Designing a nanobody against a Thermoleophilia site-specific integrase

The target is a site-specific integrase from Thermoleophilia, possibly a single domain of it: MRHTGEHRHGWRLRAMIVVLWRAGLRIHEALALAEHDLDPRCGSLLVRNGKGGKRRELGMDEWGWEQLRPWLTARPELPGGKLFCIIDGPTRGRPWSSAAVRRECRRLAAQAGVRRRFAPHQLRTRTRSS

Our starting nanobody, numbered sequentially rather than by an antibody scheme, is: DVQLVESGGGLVHPGGSLRLSCAASGRTSLILVMGWFRQAPGKDREFVAAIVTEDGRTYYADSVQGRFTISRDNDKNSVYLQMNSLKPEDTAVYYCAADYLPRRPFGAEYFDYWGRGTQVTVSS

In silico complex, binder last:
Amino acid sequence: MRHTGEHRHGWRLRAMIVVLWRAGLRIHEALALAEHDLDPRCGSLLVRNGKGGKRRELGMDEWGWEQLRPWLTARPELPGGKLFCIIDGPTRGRPWSSAAVRRECRRLAAQAGVRRRFAPHQLRTRTRSS
Amino acid sequence: DVQLVESGGGLVHPGGSLRLSCAASGRTSLILVMGWFRQAPGKDREFVAAIVTEDGRTYYADSVQGRFTISRDNDKNSVYLQMNSLKPEDTAVYYCAADYLPRRPFGAEYFDYWGRGTQVTVSS
């Protein structure tokens, strides 16, 4: 049975936003993740620091892992590689780029009219959520 | 943690049927794959069937394709293995397994959670 390809871009972007915001990764750290760097059992991600191959471990709560479920389910259907990869076309499976991530985040923010991805948690507590 | 409890094993004649059940409890919301493995005496644990919890895709070992059916209930806490046309070579301890990542191919080394097993014996 074929997947619904149009939803994959949304699932990928949601997963990216969650690891950036909820786990505290930088964009280049998220883009360097491989599937084997994920440990949902322990709630951790093994983050590559890039320079010198140094690594660090970050945590994410159960809510964060639940948000990743659709992308984590879809990812094995694409060619092997980094967790965040190109979905369509002749470069399918190759690493997603930081420029593309930033562009998609800006597009989402403009469409929604809010800065949800970049709003600090202290601003939400002060402005009182419904 | 996740706990898995199998039931439904037993003795059956060749050509018969059994339905295995596996109830999952604990932190089940993160499980993306559940499945069945089996181990015959003196052999390695081998893959039987798996179901991906998010979209319901199913996978089967060649030796059981067409005879066994894996399914999951609507509350997503239980998985079933309907075993039809049973043969003596299906005799084994059947283990329920679960994991957070639906890695392929489905090998025992990729599953973090296991039940205690239920014996299935196919004999005249």
């Amino acid at each position: 049975m074929r997947h619904t390809g149009e939803h994959r871009h949304g699932w990928r972007l949601r997963a990216m936003i969650v690891v950036l915001w909820r786990a505290g990764l930088r964009i280049h750290e998220a883009l360097a993740l491989a599937e084997h760097d994920l440990d949902p059992r322990c709630g951790s991600l093994l983050v590559r620091n890039g320079k010198g191959g140094k690594r660090r471990e970050l945590g994410m709560d159960e809510w964060g892992w639940e948000q990743l479920r659709p992308w984590l389910t879809a990812r094995p259907e694409l060619p092997g590689g980094k967790l965040f990869c190109i979905i369509d076309g002749p470069t399918r499976g190759r690493p997603w780029s930081s420029a593309a991530v930033r562009r998609e985040c800006r597009r989402l923010a403009a469409q929604a009219g809010v800065r949800r991805r970049f709003a600090p948690h202290q601003l939400r507590t002060r402005t009182r959520s419904s | 943690d996740v706990q898995l409890v199998e039931s439904g094993g037993g003795l059956v004649h060749p050509g018969g049927s059994l339905r295995l059940s596996c109830a999952a409890s604990g932190r089940t919301s993160l499980i993306l794959v559940m499945g069945w493995f089996r181990q015959a005496p003196g052999k390695d644990r081998e893959f039987v069937a798996a179901i991906v919890t998010e979209d319901g895709r199913t996978y089967y070992a060649d030796s059981v394709q067409g005879r066994f059916t894996i399914s999951r209930d609507n509350d997503k806490n239980s998985v079933y293995l309907q075993m039809n046309s049973l043969k003596p070579e299906d005799t084994a301890v059947y283990y329920c397994a679960a994991d957070y990542l639906p890695r392929r191919p489905f090998g025992a080394e990729y599953f973090d959670y296991w039940g205690r097993g239920t014996q299935v014996t196919v004999s005249s």

All structures and binding changes here are computed predictions, not experimental observations.

1. We begin in the nanobody's CDR1 with Leu30→Arg, which is predicted to bind worse than the starting design. Neither version can be placed reliably on the target, so we have no contacts to explain the difference. We keep the leucine.

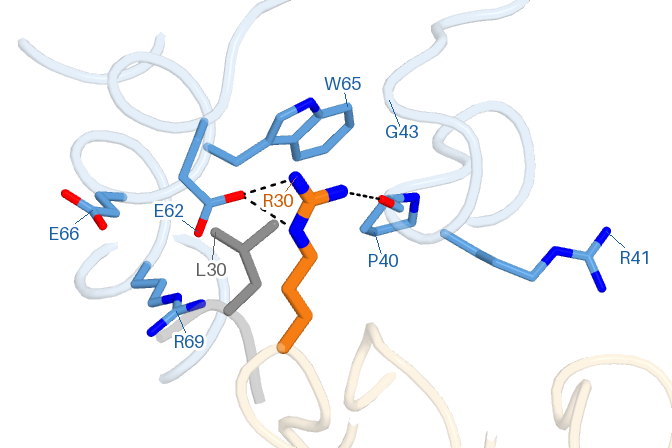
Leu30→Arg, with the old side chain in gray, the new one in orange, and target residues including Glu62, Trp65 and Glu66 in blue. Dashes in these pictures mark polar contacts in a single prediction; the description keeps to bonds found in a majority of the models.

2. Arg103→Ser, in CDR3, gives a poorer predicted binder. The binding geometry is again uncertain both before and after, which leaves the cause open, and we stay with the starting design.

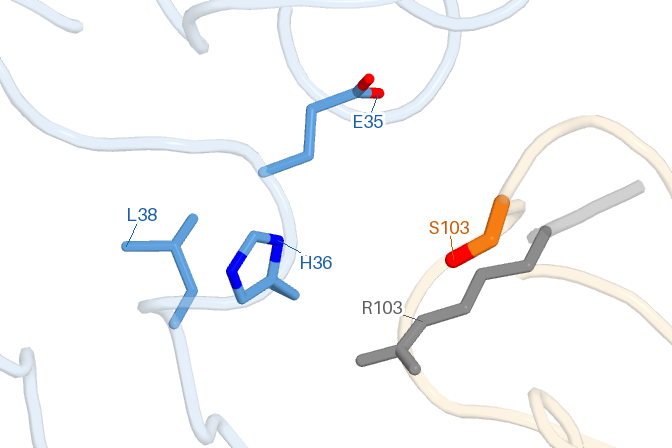
Arg103→Ser, shown with target residues Glu35, His36 and Leu38.

3. Also in CDR3, Tyr100→Leu is predicted to be helpful. The nanobody now takes up a well-defined position, with Leu100 resting against the target's Pro40 and Arg41. A smaller, nonpolar side chain may fit the proline ring and the arginine's carbon stem better than tyrosine does. This becomes the best design so far.

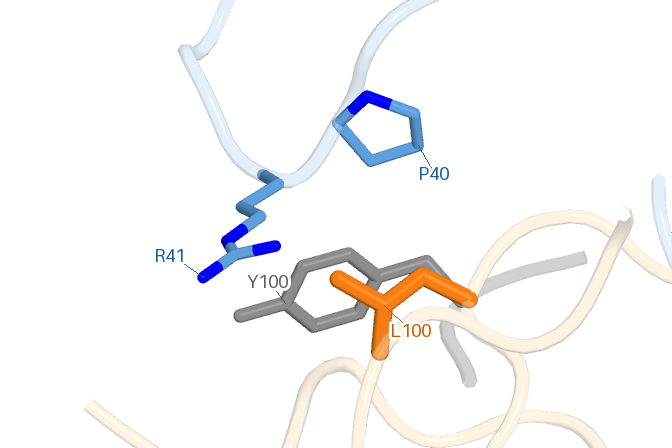
Tyr100→Leu beside the target's Pro40 and Arg41.

4. Building on that, we try Tyr59→Ile in CDR2, and it is predicted to be very damaging. The tyrosine forms a hydrogen bond with target Glu77, which isoleucine's side chain cannot do, and the variant has no clear placement on the target. Tyr59 stays.

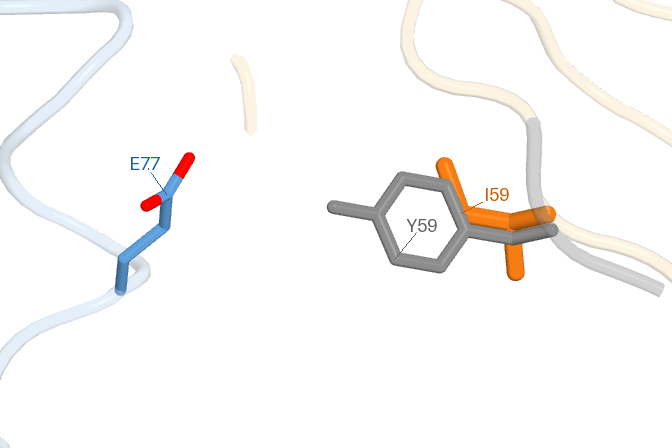
Tyr59→Ile, shown with target Glu77.

5. At the same position, Tyr59→Ser is predicted to bind worse than the best design so far. The hydrogen bond to target Glu77 disappears, and no lasting contact replaces it. Serine has a hydroxyl too, but probably holds it too near the backbone to reach. We set it aside.

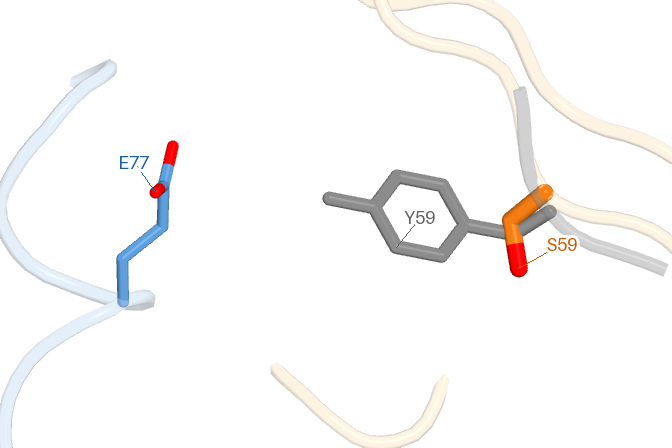
Tyr59→Ser, shown with target Glu77.

6. Back in CDR1, Ile31→Asn makes a far poorer predicted binder, and we drop it. Ile31 has a backbone hydrogen bond with target Arg69, whereas the variant has no dependable binding geometry. Asparagine offers the same backbone, so that contact doesn't explain the loss. Perhaps the nonpolar side chain helps hold the loop in shape.

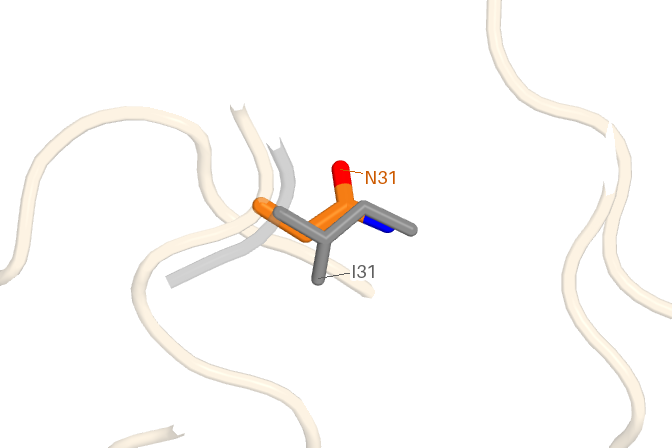
Ile31→Asn, with no target residue near enough to be drawn.

7. Nearby, Ser29→Gly is predicted to be harmful. The backbone hydrogen bond with target Arg69 survives, but serine's hydrogen bond to target Glu66 is gone. The missing hydroxyl is the likely cost, and glycine may also loosen CDR1. We keep Ser29.

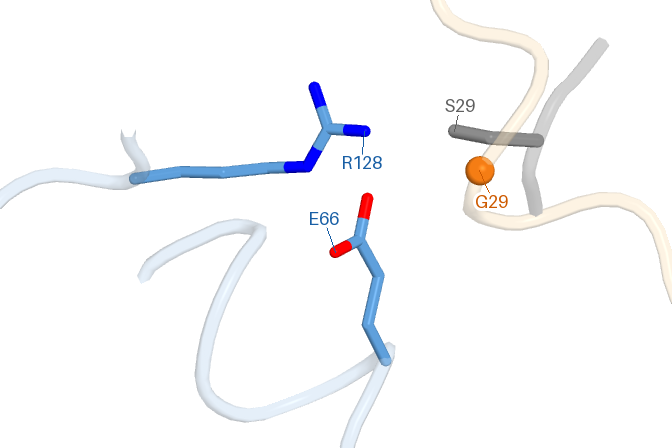
Ser29→Gly, shown with the target's Glu66 and Arg128.

8. We return to CDR2 for Tyr59→Asp, which is predicted to bind much worse. A negative charge replaces the hydrogen-bond donor facing target Glu77, and the complex becomes uncertain. Repulsion may contribute, but what all three replacements share is the loss of a long aromatic side chain tipped with a hydroxyl. The tyrosine remains.

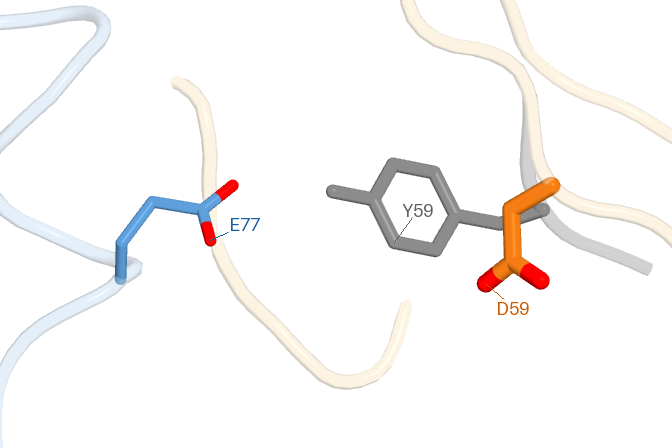
Tyr59→Asp, shown with target Glu77.

9. In CDR1, Leu32→Ala is predicted to be tolerated, with binding about unchanged. Leucine lies against target Arg69 and Leu72, while alanine makes no consistent contact. The nanobody also loses the hydrogen bonds from Ile31 and Thr53 to target Arg69, and from Arg57 to the backbone of target Thr73. Its Pro102 gains contact with Thr73, which may compensate in part, though the contacts don't fully explain so neutral a result. With no gain, we retain Leu32.

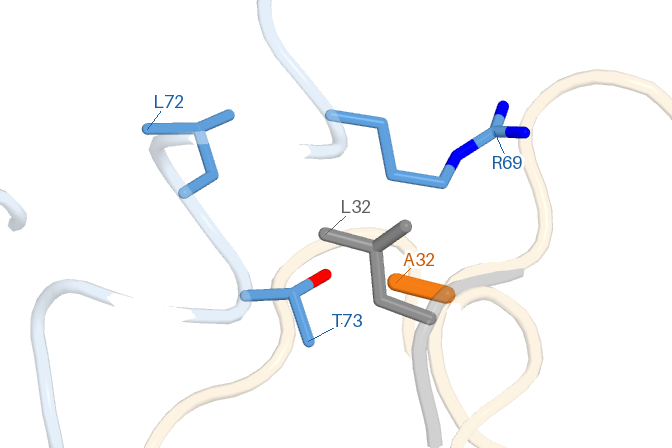
Leu32→Ala alongside target Arg69, Leu72 and Thr73.

10. Leu30→Tyr, in the same loop, is predicted to be very harmful. Leucine sits against target Glu62, and with tyrosine the nanobody no longer settles into a clear position. Arginine also fared worse here, which suggests that this spot dislikes larger, more polar side chains. Leu30 stays.

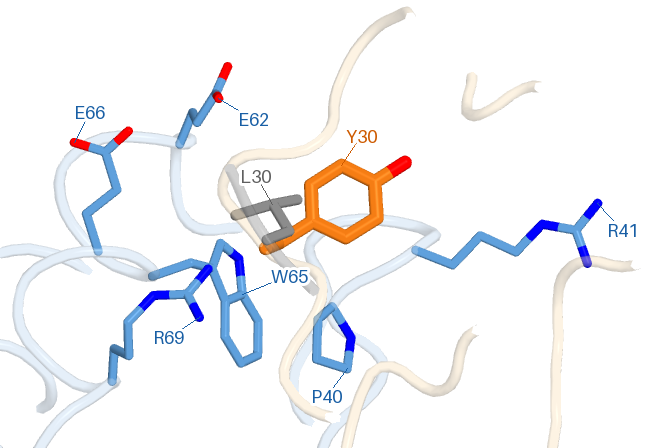
Leu30→Tyr, with target residues including Glu62, Trp65 and Glu66.

11. Over in CDR3, Pro105→Val is predicted to be advantageous. Neither residue keeps up any contact with the target, so we look elsewhere in the loop. The nanobody's Arg104 gains hydrogen bonds to the backbone of target Arg75 and Leu78, and its Asp112 comes to rest against target Arg41. Removing proline's backbone constraint plausibly lets CDR3 fit more closely. We carry Val105 forward with Leu100.

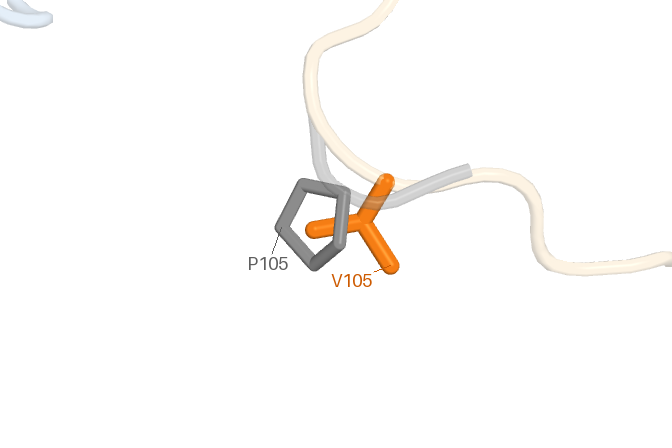
Pro105→Val, with no target residue close enough to appear.

12. With Arg27→Gln in CDR1, we get a poorer predicted binder than the best design so far. Arginine forms a salt bridge with target Glu62 and hydrogen bonds to the backbone of target Pro40 and Arg41. Glutamine only grazes Glu62. This position seems to need arginine's charge and reach, and we leave it as it is.

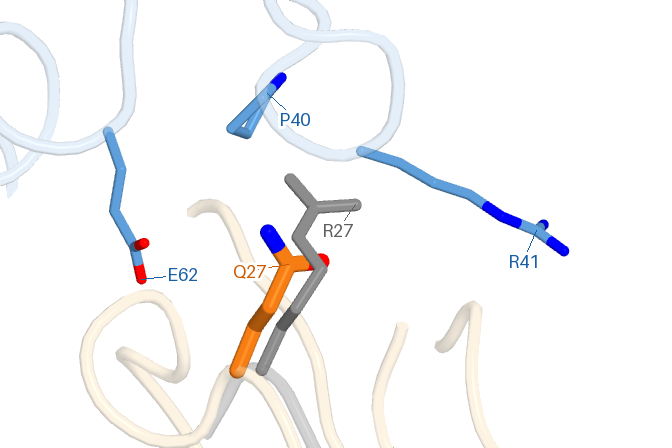
Arg27→Gln, shown with the target's Pro40, Arg41 and Glu62.

13. At the end of CDR3, Tyr113→Arg is predicted to be highly damaging. Tyrosine leans on target Arg41, and the variant cannot be positioned with any certainty. An aromatic ring is a good partner for arginine, whereas another positive charge would probably repel it. We keep Tyr113.

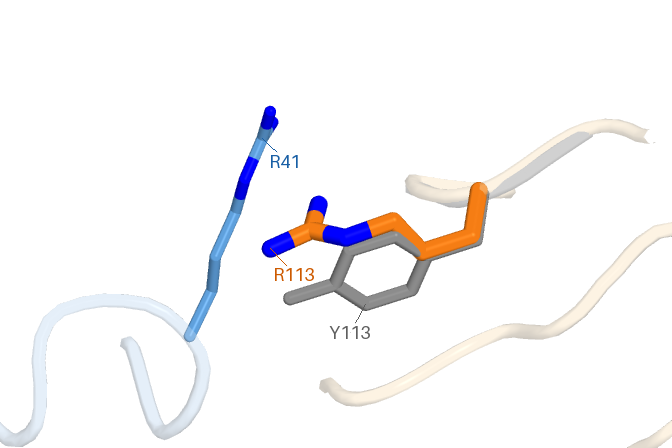
Tyr113→Arg, with the variant laid onto the earlier design's pose beside target Arg41.

14. Val52→Ile, in CDR2, yields a better predicted binder. Both side chains just brush target Thr73, so the contacts don't account for the gain. The extra carbon might improve packing around the loop. Ile52 joins Leu100 and Val105 in the best design so far.

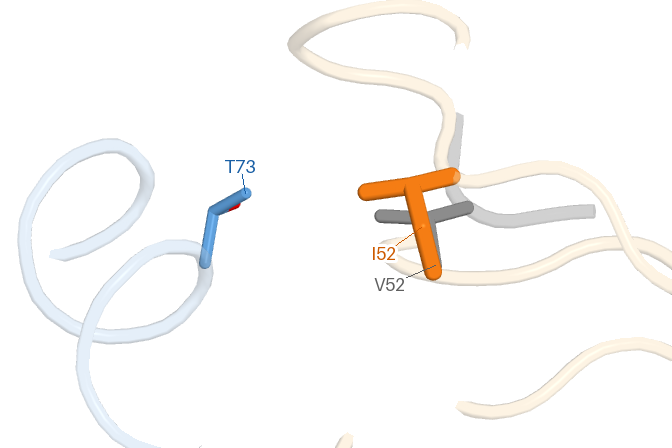
Val52→Ile near target Thr73.

15. In CDR3, Pro102→Ile is predicted to bind better. Proline touches target Leu72 and Pro76, while isoleucine lies against Thr73 and Pro76. Elsewhere, the nanobody's Leu30 gains contact with target Glu66, and its Asp112 loses a salt bridge with target Arg41. A branched nonpolar side chain on a freer backbone may fit this helical surface well enough to outweigh that loss. We carry Ile102 forward.

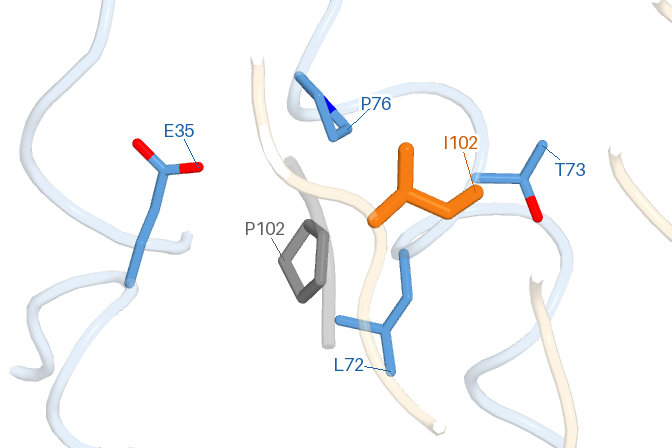
Pro102→Ile, shown with target Glu35, Leu72, Thr73 and Pro76.

16. On this updated design we try Ile31→Asn again, and it is predicted to bind far worse. As before, Ile31 has a backbone hydrogen bond with target Arg69, and the variant lacks a reliable placement. The gains in CDR2 and CDR3 don't rescue this CDR1 mutation, which fits a structural role for the isoleucine. It stays.

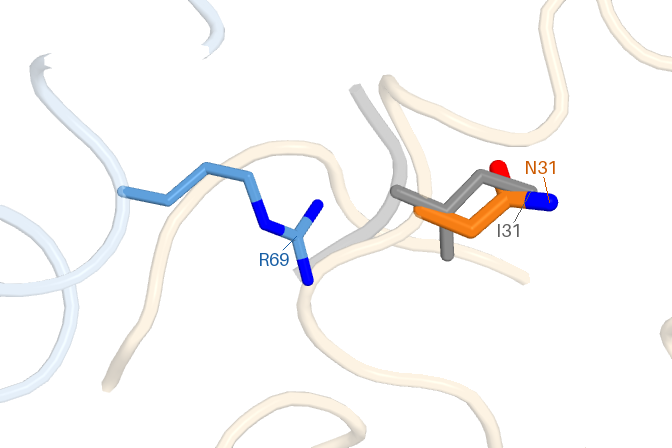
Ile31→Asn, with the variant superimposed on the earlier design's pose near target Arg69.

17. Ser29→Thr, also in CDR1, is predicted to be harmless, leaving binding about the same. Like serine, threonine touches and hydrogen-bonds to target Glu66, and it keeps the backbone hydrogen bond with target Arg69. The nanobody's Arg27 picks up a hydrogen bond to the backbone of target Pro40, without a clear benefit. Set beside the glycine result, this suggests that the hydroxyl is what counts. We stay with serine.

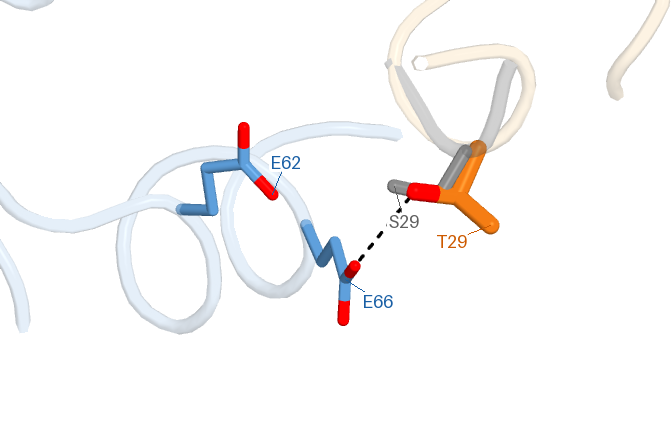
Ser29→Thr beside the target's Glu62 and Glu66.

The best design overall comes from trial 15 and carries Val52→Ile/Tyr100→Leu/Pro102→Ile/Pro105→Val. It is predicted to bind far better than the starting nanobody, and its interface is modelled with confidence.

Here is its sequence: DVQLVESGGGLVHPGGSLRLSCAASGRTSLILVMGWFRQAPGKDREFVAAIITEDGRTYYADSVQGRFTISRDNDKNSVYLQMNSLKPEDTAVYYCAADLLIRRVFGAEYFDYWGRGTQVTVSS

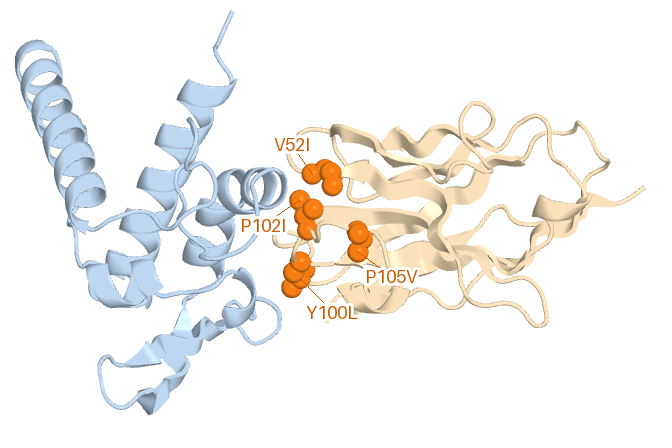
The whole final complex, with the target in pale blue, the nanobody in pale orange, and the side chains changed by Val52→Ile/Tyr100→Leu/Pro102→Ile/Pro105→Val as orange spheres.

So what does this target want from a binder? Along its helical surface from Glu62 to Arg69, the predictions favor a CDR1 that mixes polar and nonpolar side chains. That means a long, positive Arg27 for target Glu62, a small hydroxyl-bearing residue at 29 for target Glu66, and Leu30 against target Glu62, Trp65 and Glu66. Isoleucine is favored at 31, although its hydrogen bond uses the backbone, while Leu32 can shrink to alanine at little predicted cost.

In the modelled CDR2, the contacts are mostly polar. Thr53 and Glu54 engage target Arg69, and Arg57 pairs with target Glu77, though no trial varies these three nanobody residues. The predictions prefer isoleucine to valine at 52. They also prefer tyrosine at 59, even though its earlier bond to Glu77 is not among the final contacts.

In CDR3, the predictions favor branched nonpolar side chains: Leu100 on the target's Pro40 and Arg41, with Leu101 alongside, and Ile102 on the target's Thr73 and Pro76. Val105 appears to help indirectly through the nanobody's Arg104, which bridges to target Glu35 and hydrogen-bonds to the target backbone at Arg75, Pro76 and Leu78.

As for what to avoid in the nanobody, the predictions argue against losing the charge at 27 or the hydroxyl at 29, and against larger, more polar residues at 30. They also disfavor asparagine at 31, shorter nonaromatic residues at 59, serine in place of Arg103, and a positive charge at 113, next to the target's Arg41.